# Fitting a minibinder to a DUF1415 domain-containing protein

The starting design was a helical minibinder of 79 residues, with its second and third helices laid against a DUF1415 domain-containing protein from Oceanospirillales. All structures and binding changes described here are computed predictions, not laboratory observations.

Target sequence: MTDSLLNDAAATEAVAAETLSNIALTRLWVEKLVVGEGLCPFAHPIMDKLHIEECKSQDLEQITRAFLSLLNEMQLADDDDLPTALFIVSQALGDFDEYLDWLFLCEDLLEQSGLEGDIQIASFHPHYEFEGEEAESMTNYSNRSPFPMIHFIRENHISEALKTVTKPEAIPERNKRHMQRLGKEGLLQLMPELADSAIFVKK

Starting design: MREIERLYRDGMDKLREHQRNGGYSAEEILDDFHNSMSDLRDAFMDAHRDGELTEDEYKLARRLFFSLKNQWFQFLGLQ

The two are predicted to dock like this:
Amino acid sequence: MTDSLLNDAAATEAVAAETLSNIALTRLWVEKLVVGEGLCPFAHPIMDKLHIEECKSQDLEQITRAFLSLLNEMQLADDDDLPTALFIVSQALGDFDEYLDWLFLCEDLLEQSGLEGDIQIASFHPHYEFEGEEAESMTNYSNRSPFPMIHFIRENHISEALKTVTKPEAIPERNKRHMQRLGKEGLLQLMPELADSAIFVKK
Amino acid sequence: MREIERLYRDGMDKLREHQRNGGYSAEEILDDFHNSMSDLRDAFMDAHRDGELTEDEYKLARRLFFSLKNQWFQFLGLQ
């Protein structure tokens, strides 16, 4: 039974419902949680320029080379052309401790490249845990991405954002309270597409 | 390992100071972020390179480093 051409409308709906690419799922997570729930009030203007790159390799050496390639693209690109980027690893690093080992190598490579003062990397993982937080705390969920992920951030963007915010000290506590009110059920109601993701399904 | 834990606490105390008090410039905030992360990174890297950390201590130090960094990023309003 083939349904490719005979079910063009149905195939389109099925693609939208069940075949969000890993990049599309990640973008939806950013749009609905980070921007849509106000976790980062400065992210909305740059969503059109958010580059998301996926590495499908299971080989840590190939994954590291892909990280370095994107880091080099950030270094060479104009701030206006590539203001920020997400790097997702969809087929490896599902164990949080293994991800952190790899991430520490990435930090070391960033320092060795001489870019540490120009580009920052922020970490996200489906099983992210802040030190001192219980594993089930909703506070962790602000960093629980659908895939192991690095966010490349330009230092001058951080500086500019800090200069324009009237009360930056209020954002973290507001975000914590919002995540706690939302809860796991609220998060899934907001983003039903995450139900089968690594955030909610242990693999 | 005592120094790594102390530097983590110092970095968290600096972050908490910023979380409780407004009036800091972007430059002051970023300087404190960079100093906190650099101090912890350097102590961790030195201890790791010298073979001074057990496996459990390495895992804790690594988790302290990234937890501190991401908590600063939550404060900086960037993700």
């Amino acid at each position: 039974m083939t349904d490719s051409l005979l079910n063009d409308a149905a195939a389109t709906e099925a693609v939208a419902a069940e075949t969000l690419s890993n990049i599309a799922l990640t973008r939806l997570w950013v749009e609905k949680l980070v921007v849509g729930e106000g976790l980062c009030p400065f992210a909305h203007p740059i969503m059109d320029k958010l580059h998301i790159e996926e590495c499908k390799s299971q080989d840590l050496e190939q994954i590291t080379r892909a990280f370095l390639s994107l880091l080099n693209e950030m270094q060479l690109a104009d701030d206006d052309d590539l203001p920020t980027a997400l790097f997702i690893v969809s087929q490896a690093l599902g164990d949080f401790d293994e991800y952190l080992d790899w991430l520490f190598l990435c930090e070391d490579l960033l320092e060795q490249s001489g870019l540490e003062g120009d580009i920052q990397i922020a970490s996200f993982h489906p099983h992210y845990e802040f030190e001192g937080e219980e594993a089930e705390s909703m506070t962790n969920y602000s960093n629980r991405s659908p895939f192991p992920m690095i966010h490349f951030i330009r230092e001058n963007h951080i500086s500019e954002a800090l200069k324009t915010v009237t009360k930056p000290e209020a954002i973290p506590e507001r975000n914590k309270r919002h995540m706690q009110r939302l809860g796991k059920e609220g998060l899934l109601q907001l983003m039903p597409e995450l139900a089968d993701s690594a955030i909610f399904v242990k693999k | 390992m005592r120094e790594i834990e102390r530097l983590y606490r110092d970095g968290m105390d600096k972050l908490r100071e910023h979380q409780r008090n407004g009036g800091y410039s972007a430059e002051e905030i970023l300087d404190d972020f960079h100093n906190s992360m650099s101090d912890l990174r350097d102590a961790f890297m030195d201890a790791h390179r010298d073979g001074e950390l057990t496996e459990d201590e390495y895992k804790l130090a690594r988790r302290l480093f990234f937890s501190l960094k991401n908590q600063w990023f939550q404060f900086l309003g960037l993700q």

The binder's helix 2 stretched from Ile158 and Leu162 on one target helix to Phe104 on another. Helix 3 ran past the target's acidic Asp97, Asp101 and Glu107, then crossed a strand and the loop carrying Tyr128 and Phe130. Each trial made one mutation in the baseline, the best design up to that point, and was compared with it.

## Around the target's acidic side chains

The first trial was Arg49Gly, in binder helix 2, where the arginine only grazed the target's Asp108. The variant came out level in the prediction. Glycine made no lasting contact, while binder Phe65 picked up target Phe104. The arginine had probably contributed little, and the baseline was unchanged.

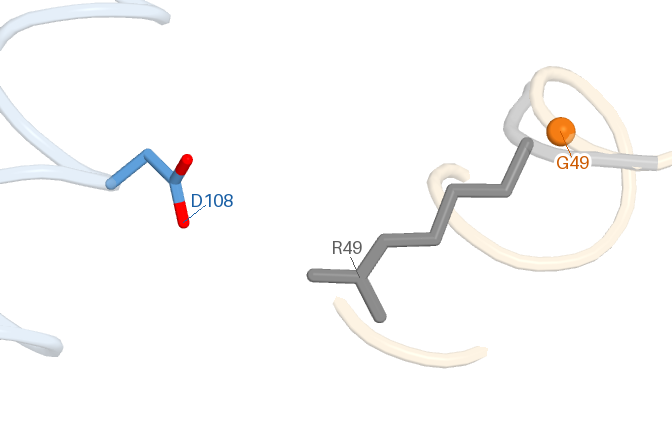
Arg49Gly beside target Asp108, with the old side chain in gray, the new one in orange and target residues in blue. The close-ups each come from a single predicted structure, whose polar contacts are dashed; the text counts only contacts that most of the models share.

Leu64Phe enlarged a helix 3 residue that rested against the target's Glu131. The prediction put it about even with the baseline, so leucine stayed. The ring met the same glutamate, as did binder Tyr8, but a charged loop residue presumably offered little to a larger hydrophobic group.

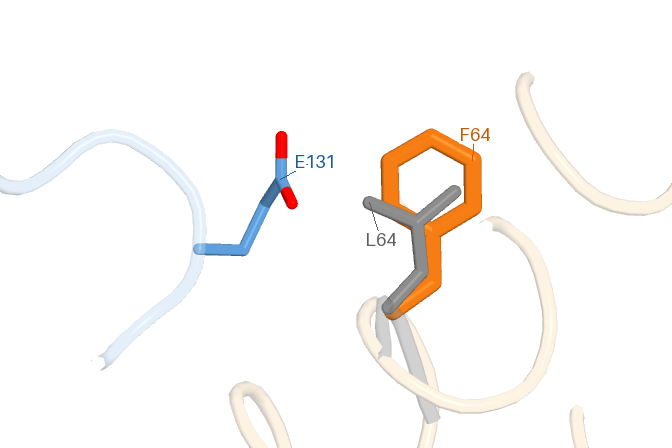
Leu64Phe next to the target's Glu131.

Arg62Leu, also in helix 3, replaced an arginine that formed salt bridges with the target's Asp97 and Asp101 and lay against Leu100 and Asp101. This design came out far ahead in the prediction and became the baseline.

Leu62 gave up the salt bridges but still touched target Leu100 and Asp101, and added Phe104. Elsewhere, binder Tyr8, Arg41 and Lys59 settled against target Glu131, Phe104 and Asp97, respectively, and binder Asp42 no longer sat near the like-charged target Glu111. The likely explanation is that this spot was largely hydrophobic despite its acidic border. Exposed salt bridges compete with water and often yield little, whereas leucine can cover nonpolar surface without burying a charge.

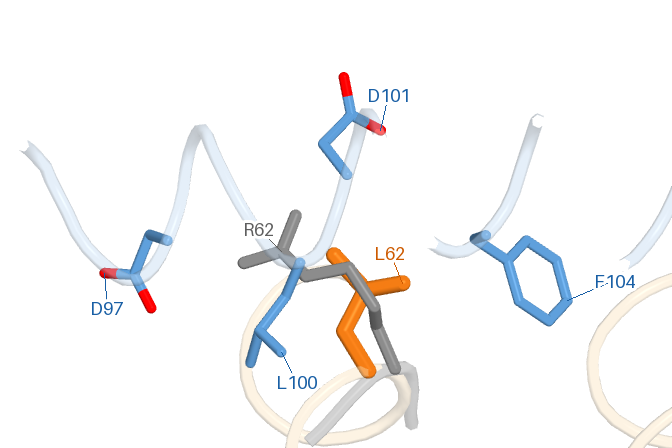
Arg62Leu among target residues Asp97, Leu100, Asp101 and Phe104.

## The target helix bearing Phe104

With Leu62 in place, Phe65Leu shrank a helix 3 side chain that touched the target's Phe104 and Glu107. Neither version came out ahead in the prediction, and phenylalanine remained. Leucine held on to Phe104 alone, and binder Tyr58 took over from Arg41 against that same ring. An aromatic group seemed dispensable here.

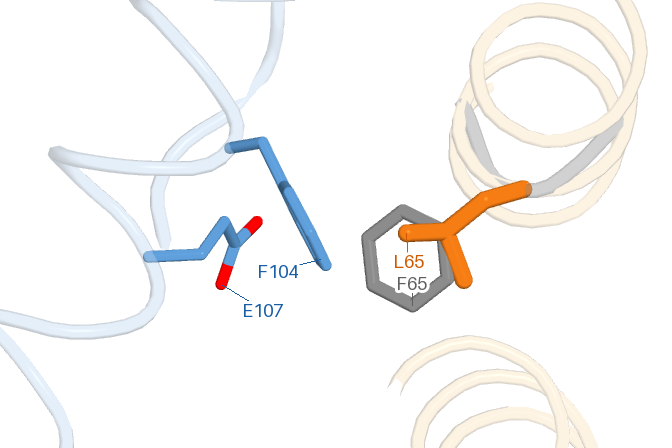
Phe65Leu facing the target's Phe104 and Glu107.

Next door, Phe66Tyr added a hydroxyl to a binder ring nestled among target Leu100, Leu103, Phe104 and Glu107. In the prediction it came out behind, and it was dropped. Tyrosine made hydrogen bonds to the backbone of Leu103 and Phe104 but lost the Glu107 contact, and binder Lys69 lost its hydrogen bond to target Gln120. Fitting a polar group into this mostly nonpolar site may have cost more than the new bonds returned.

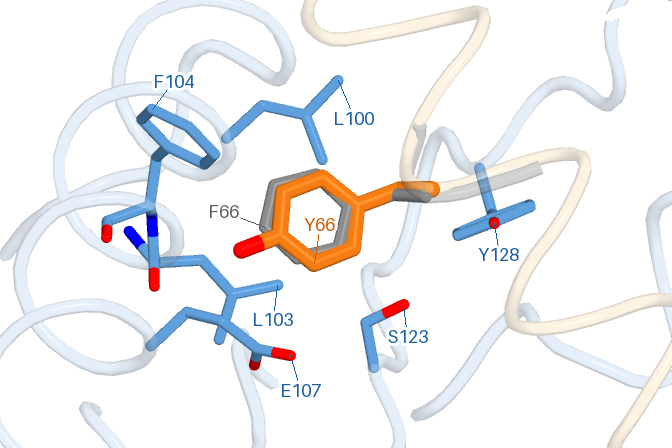
Phe66Tyr with target Leu100, Leu103, Phe104 and Glu107.

## Along binder helix 2

Ala26Tyr put a large aromatic residue where a methyl group had touched the target's Leu162. The predicted result was a tie, leaving alanine in place. Tyrosine reached target Ser159 and Lys163 as well as Leu162, but this extra contact at the edge of the interface was perhaps too exposed to matter.

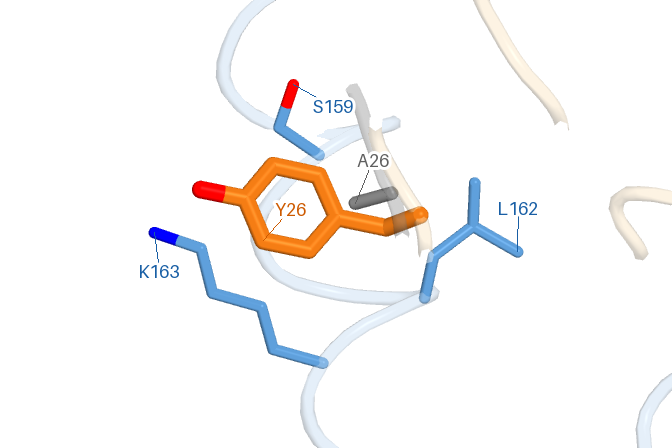
Ala26Tyr alongside target Ser159, Leu162 and Lys163.

Farther along the helix, Arg41Asn removed an arginine that leaned on target Phe104 and formed salt bridges with Glu111 and Glu116. It came out level with the baseline in the prediction and was not kept. The shorter, neutral asparagine only brushed Phe104 and Glu111, which suggests that those charge pairs had brought little net benefit.

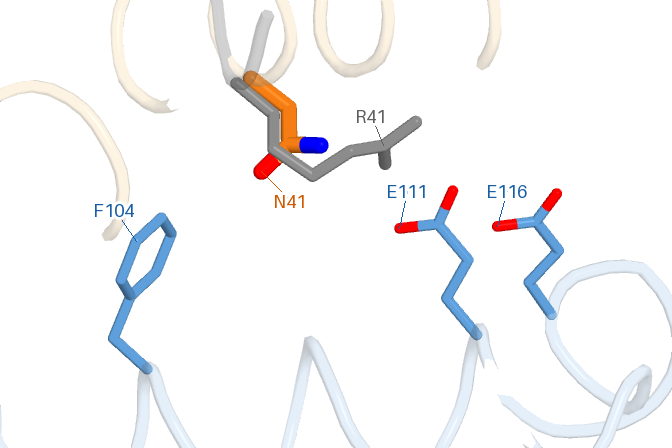
Arg41Asn with the target's Phe104, Glu111 and Glu116.

## Where binder helix 3 meets polar groups

Gln74Asn shortened a binder side chain that was hydrogen-bonded to the target's Ser142 and Asn143. The prediction hardly moved, and the baseline stood. Asparagine lost both bonds and made only glancing contact with those residues and a few others, including target Phe130. The bonds may have been worth little more than the ones water would supply.

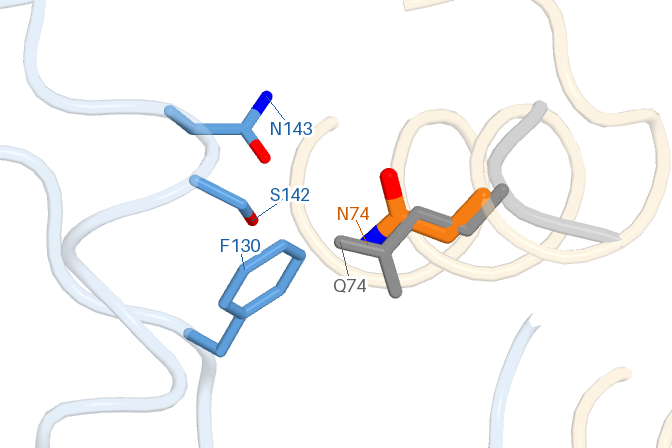
Gln74Asn near target Phe130, Ser142 and Asn143.

Phe65His offered a smaller, more polar ring in place of the binder phenylalanine lying on target Phe104 and Glu107. The two designs came out even in the prediction, so nothing was carried forward. Histidine preserved both contacts and added a hydrogen bond to Glu107. That gain may have been offset elsewhere, as binder Arg63 left target Leu100 and binder Lys69 lost its bond to target Gln120.

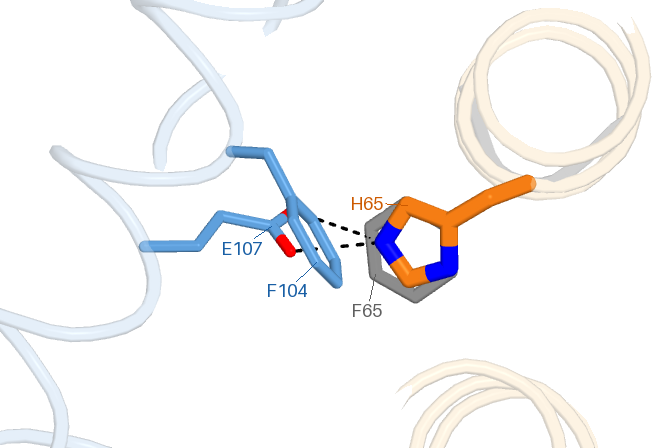
Phe65His beside the target's Phe104 and Glu107.

Lys69Phe replaced a binder lysine that formed a salt bridge with target Glu107 and hydrogen bonds with Gln120 and the backbone of Ile121. The mutant came out behind in the prediction and was set aside. Its ring lay against target Ile121 and Ala122 but could make none of those polar interactions. Binder Phe73 also lost touch with target Gln120 and Ile121 while gaining Ile153, and binder Arg41 lost its salt bridge to target Glu116. Lysine probably suited this site because its charged tip could engage the target's helix and strand together.

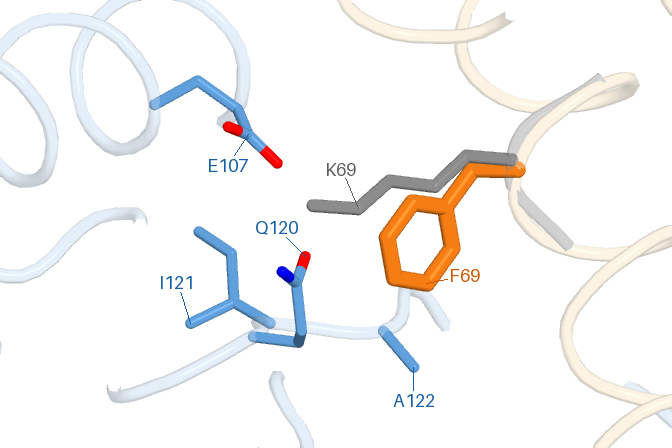
Lys69Phe with target Glu107, Gln120, Ile121 and Ala122.

## The binder's tail and the length of helix 3

In the binder's tail, Leu78Arg introduced a charge where leucine had rested on the target's Ile153 and Ile158. It finished level in the prediction, and leucine was retained. Arginine left those isoleucines and merely skimmed target Pro41 and Val165, while binder Phe75 and Gln79 parted from target Glu169 and Phe124, respectively. The contacts do not explain why these losses were tolerated.

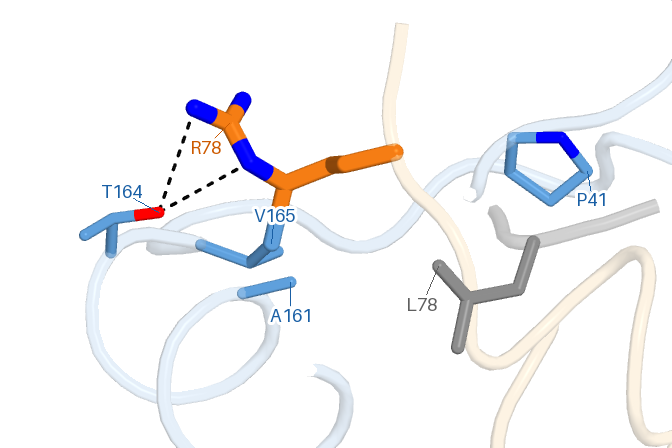
Leu78Arg, with the old binder laid onto the new pose, near target Pro41, Ala161, Thr164 and Val165.

Tyr58Glu, early in helix 3, exchanged a tyrosine hydrogen-bonded to target Asp101 for an acidic residue. The variant came out neither ahead nor behind in the prediction and was not adopted. Glutamate found no stable partner on the target. The original bond was probably minor, and the new charge may have stayed far enough from Asp101 to avoid repulsion.

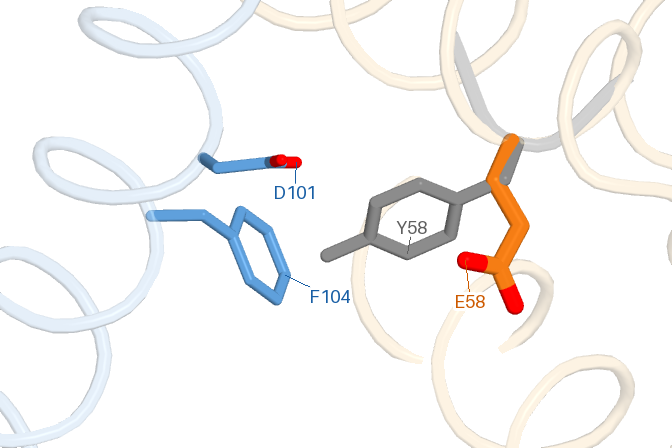
Tyr58Glu with the target's Asp101 and Phe104.

Asn70Leu changed a binder residue that made hydrogen bonds to target Ser123 and Tyr128 and sat against Tyr128 and Phe130. The prediction showed no real difference, so asparagine stayed. Leucine touched both rings and target Asn143, without the hydrogen bonds. Several other contacts shifted, and the backbone bond from binder Phe66 to target Tyr128 disappeared. Nonpolar contact with the rings may have made up for the lost polar interactions.

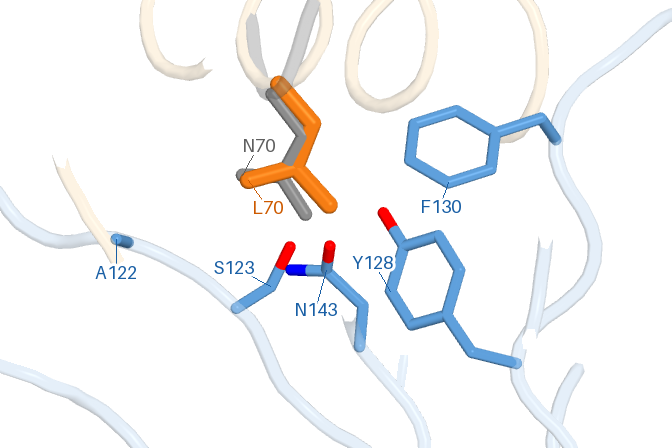
Asn70Leu among target Ala122, Ser123, Tyr128, Phe130 and Asn143.

Lys59Asn took the positive charge off a binder residue lying against the target's Asp97. This trial ended in a predicted draw, with the baseline unchanged. Asparagine touched the same aspartate. The lysine had formed no salt bridge there, so its charge was probably doing little.

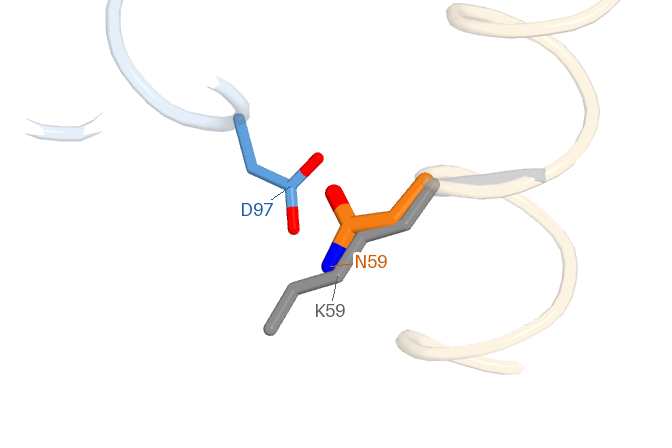
Lys59Asn next to target Asp97.

Gln74Leu placed a nonpolar side chain at the binder position that bonded to target Ser142 and Asn143. It came out on a par with the baseline in the prediction, and glutamine remained. Leucine traded the hydrogen bonds for contact with target Phe130. Together with the asparagine variant, this suggests that the position depended little on either kind of interaction.

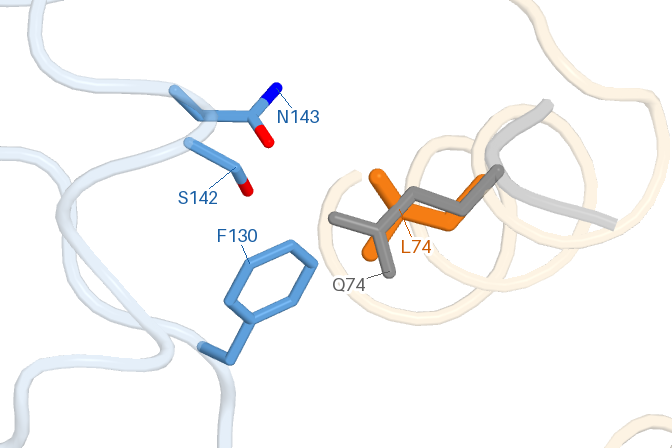
Gln74Leu with target Phe130, Ser142 and Asn143.

## The surface around target Leu100 and Phe104

Phe66Ile substituted a branched aliphatic side chain for the binder ring that contacted target Leu100, Leu103, Phe104 and Glu107. The prediction placed it behind the baseline, and it was discarded. Isoleucine touched target Leu100, Leu103 and Tyr128 but no longer reached Phe104 or Glu107, and the backbone hydrogen bond to Tyr128 was gone. Binder Tyr8, Lys59 and Arg63 lost contacts too. Given the tyrosine result, the site appeared to prefer a side chain with a ring's reach and no polar tip.

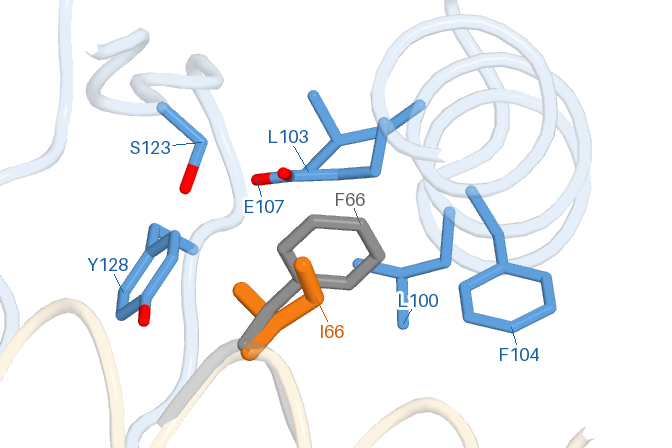
Phe66Ile amid target Leu100, Leu103, Phe104, Glu107 and Tyr128.

Phe44Ile made the same substitution in binder helix 2, where the ring lay against the target's Phe104. This variant came out ahead in the prediction and became the baseline. Isoleucine kept the Phe104 contact, binder Met45 came to rest on target Asp108, and binder Arg41 lay against target Glu111 instead of forming a salt bridge with it. A smaller side chain may have let helix 2 sit more comfortably, although the contacts alone do not establish why.

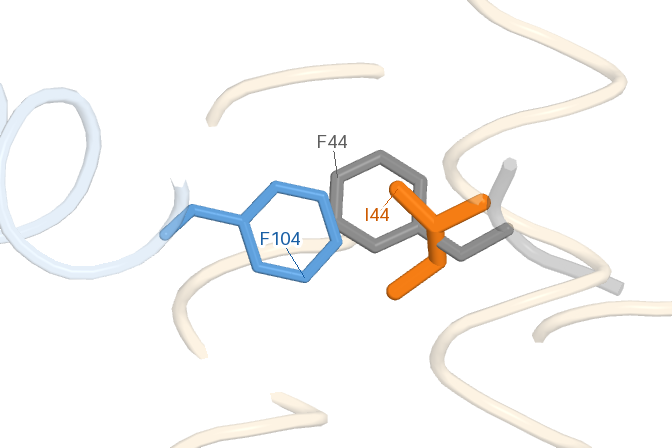
Phe44Ile against the target's Phe104.

## What this target wants from a binder

The best design carried Arg62Leu and Phe44Ile. It came out far ahead of the starting design in the prediction, and its interface was modelled with confidence.

Final design: MREIERLYRDGMDKLREHQRNGGYSAEEILDDFHNSMSDLRDAIMDAHRDGELTEDEYKLALRLFFSLKNQWFQFLGLQ

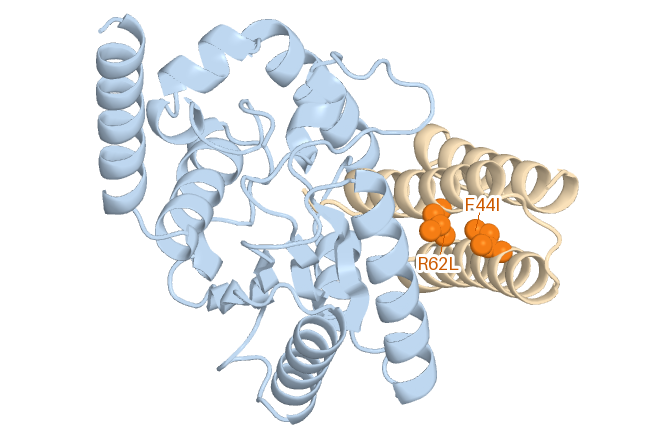
The whole final complex, with the target in pale blue, the binder in pale orange and the side chains changed by Phe44Ile and Arg62Leu as orange spheres.

The predictions favored nonpolar side chains over the target's Leu100, Leu103 and Phe104: leucine at binder position 62, phenylalanine at 66 and isoleucine at 44. Beside that patch, they favored lysine at 69, which linked target Glu107 to the strand at Gln120 and Ile121.

Binder positions 26, 41, 49, 58, 59, 64, 65, 70, 74 and 78 tolerated the substitutions tried, even when contacts appeared or vanished. Other contacts, such as binder Leu30 and Leu76 on target Ile158 and Leu162, persisted but were never tested by mutation.

The choices to avoid, by these predictions, were arginine at 62 despite the nearby acids, a hydroxyl-tipped ring or a shorter branched chain at 66, and a nonpolar ring at 69. Predicted binding benefited most from a well-fitted hydrophobic face around the target's Phe104, with the neighboring lysine's polar contacts left intact.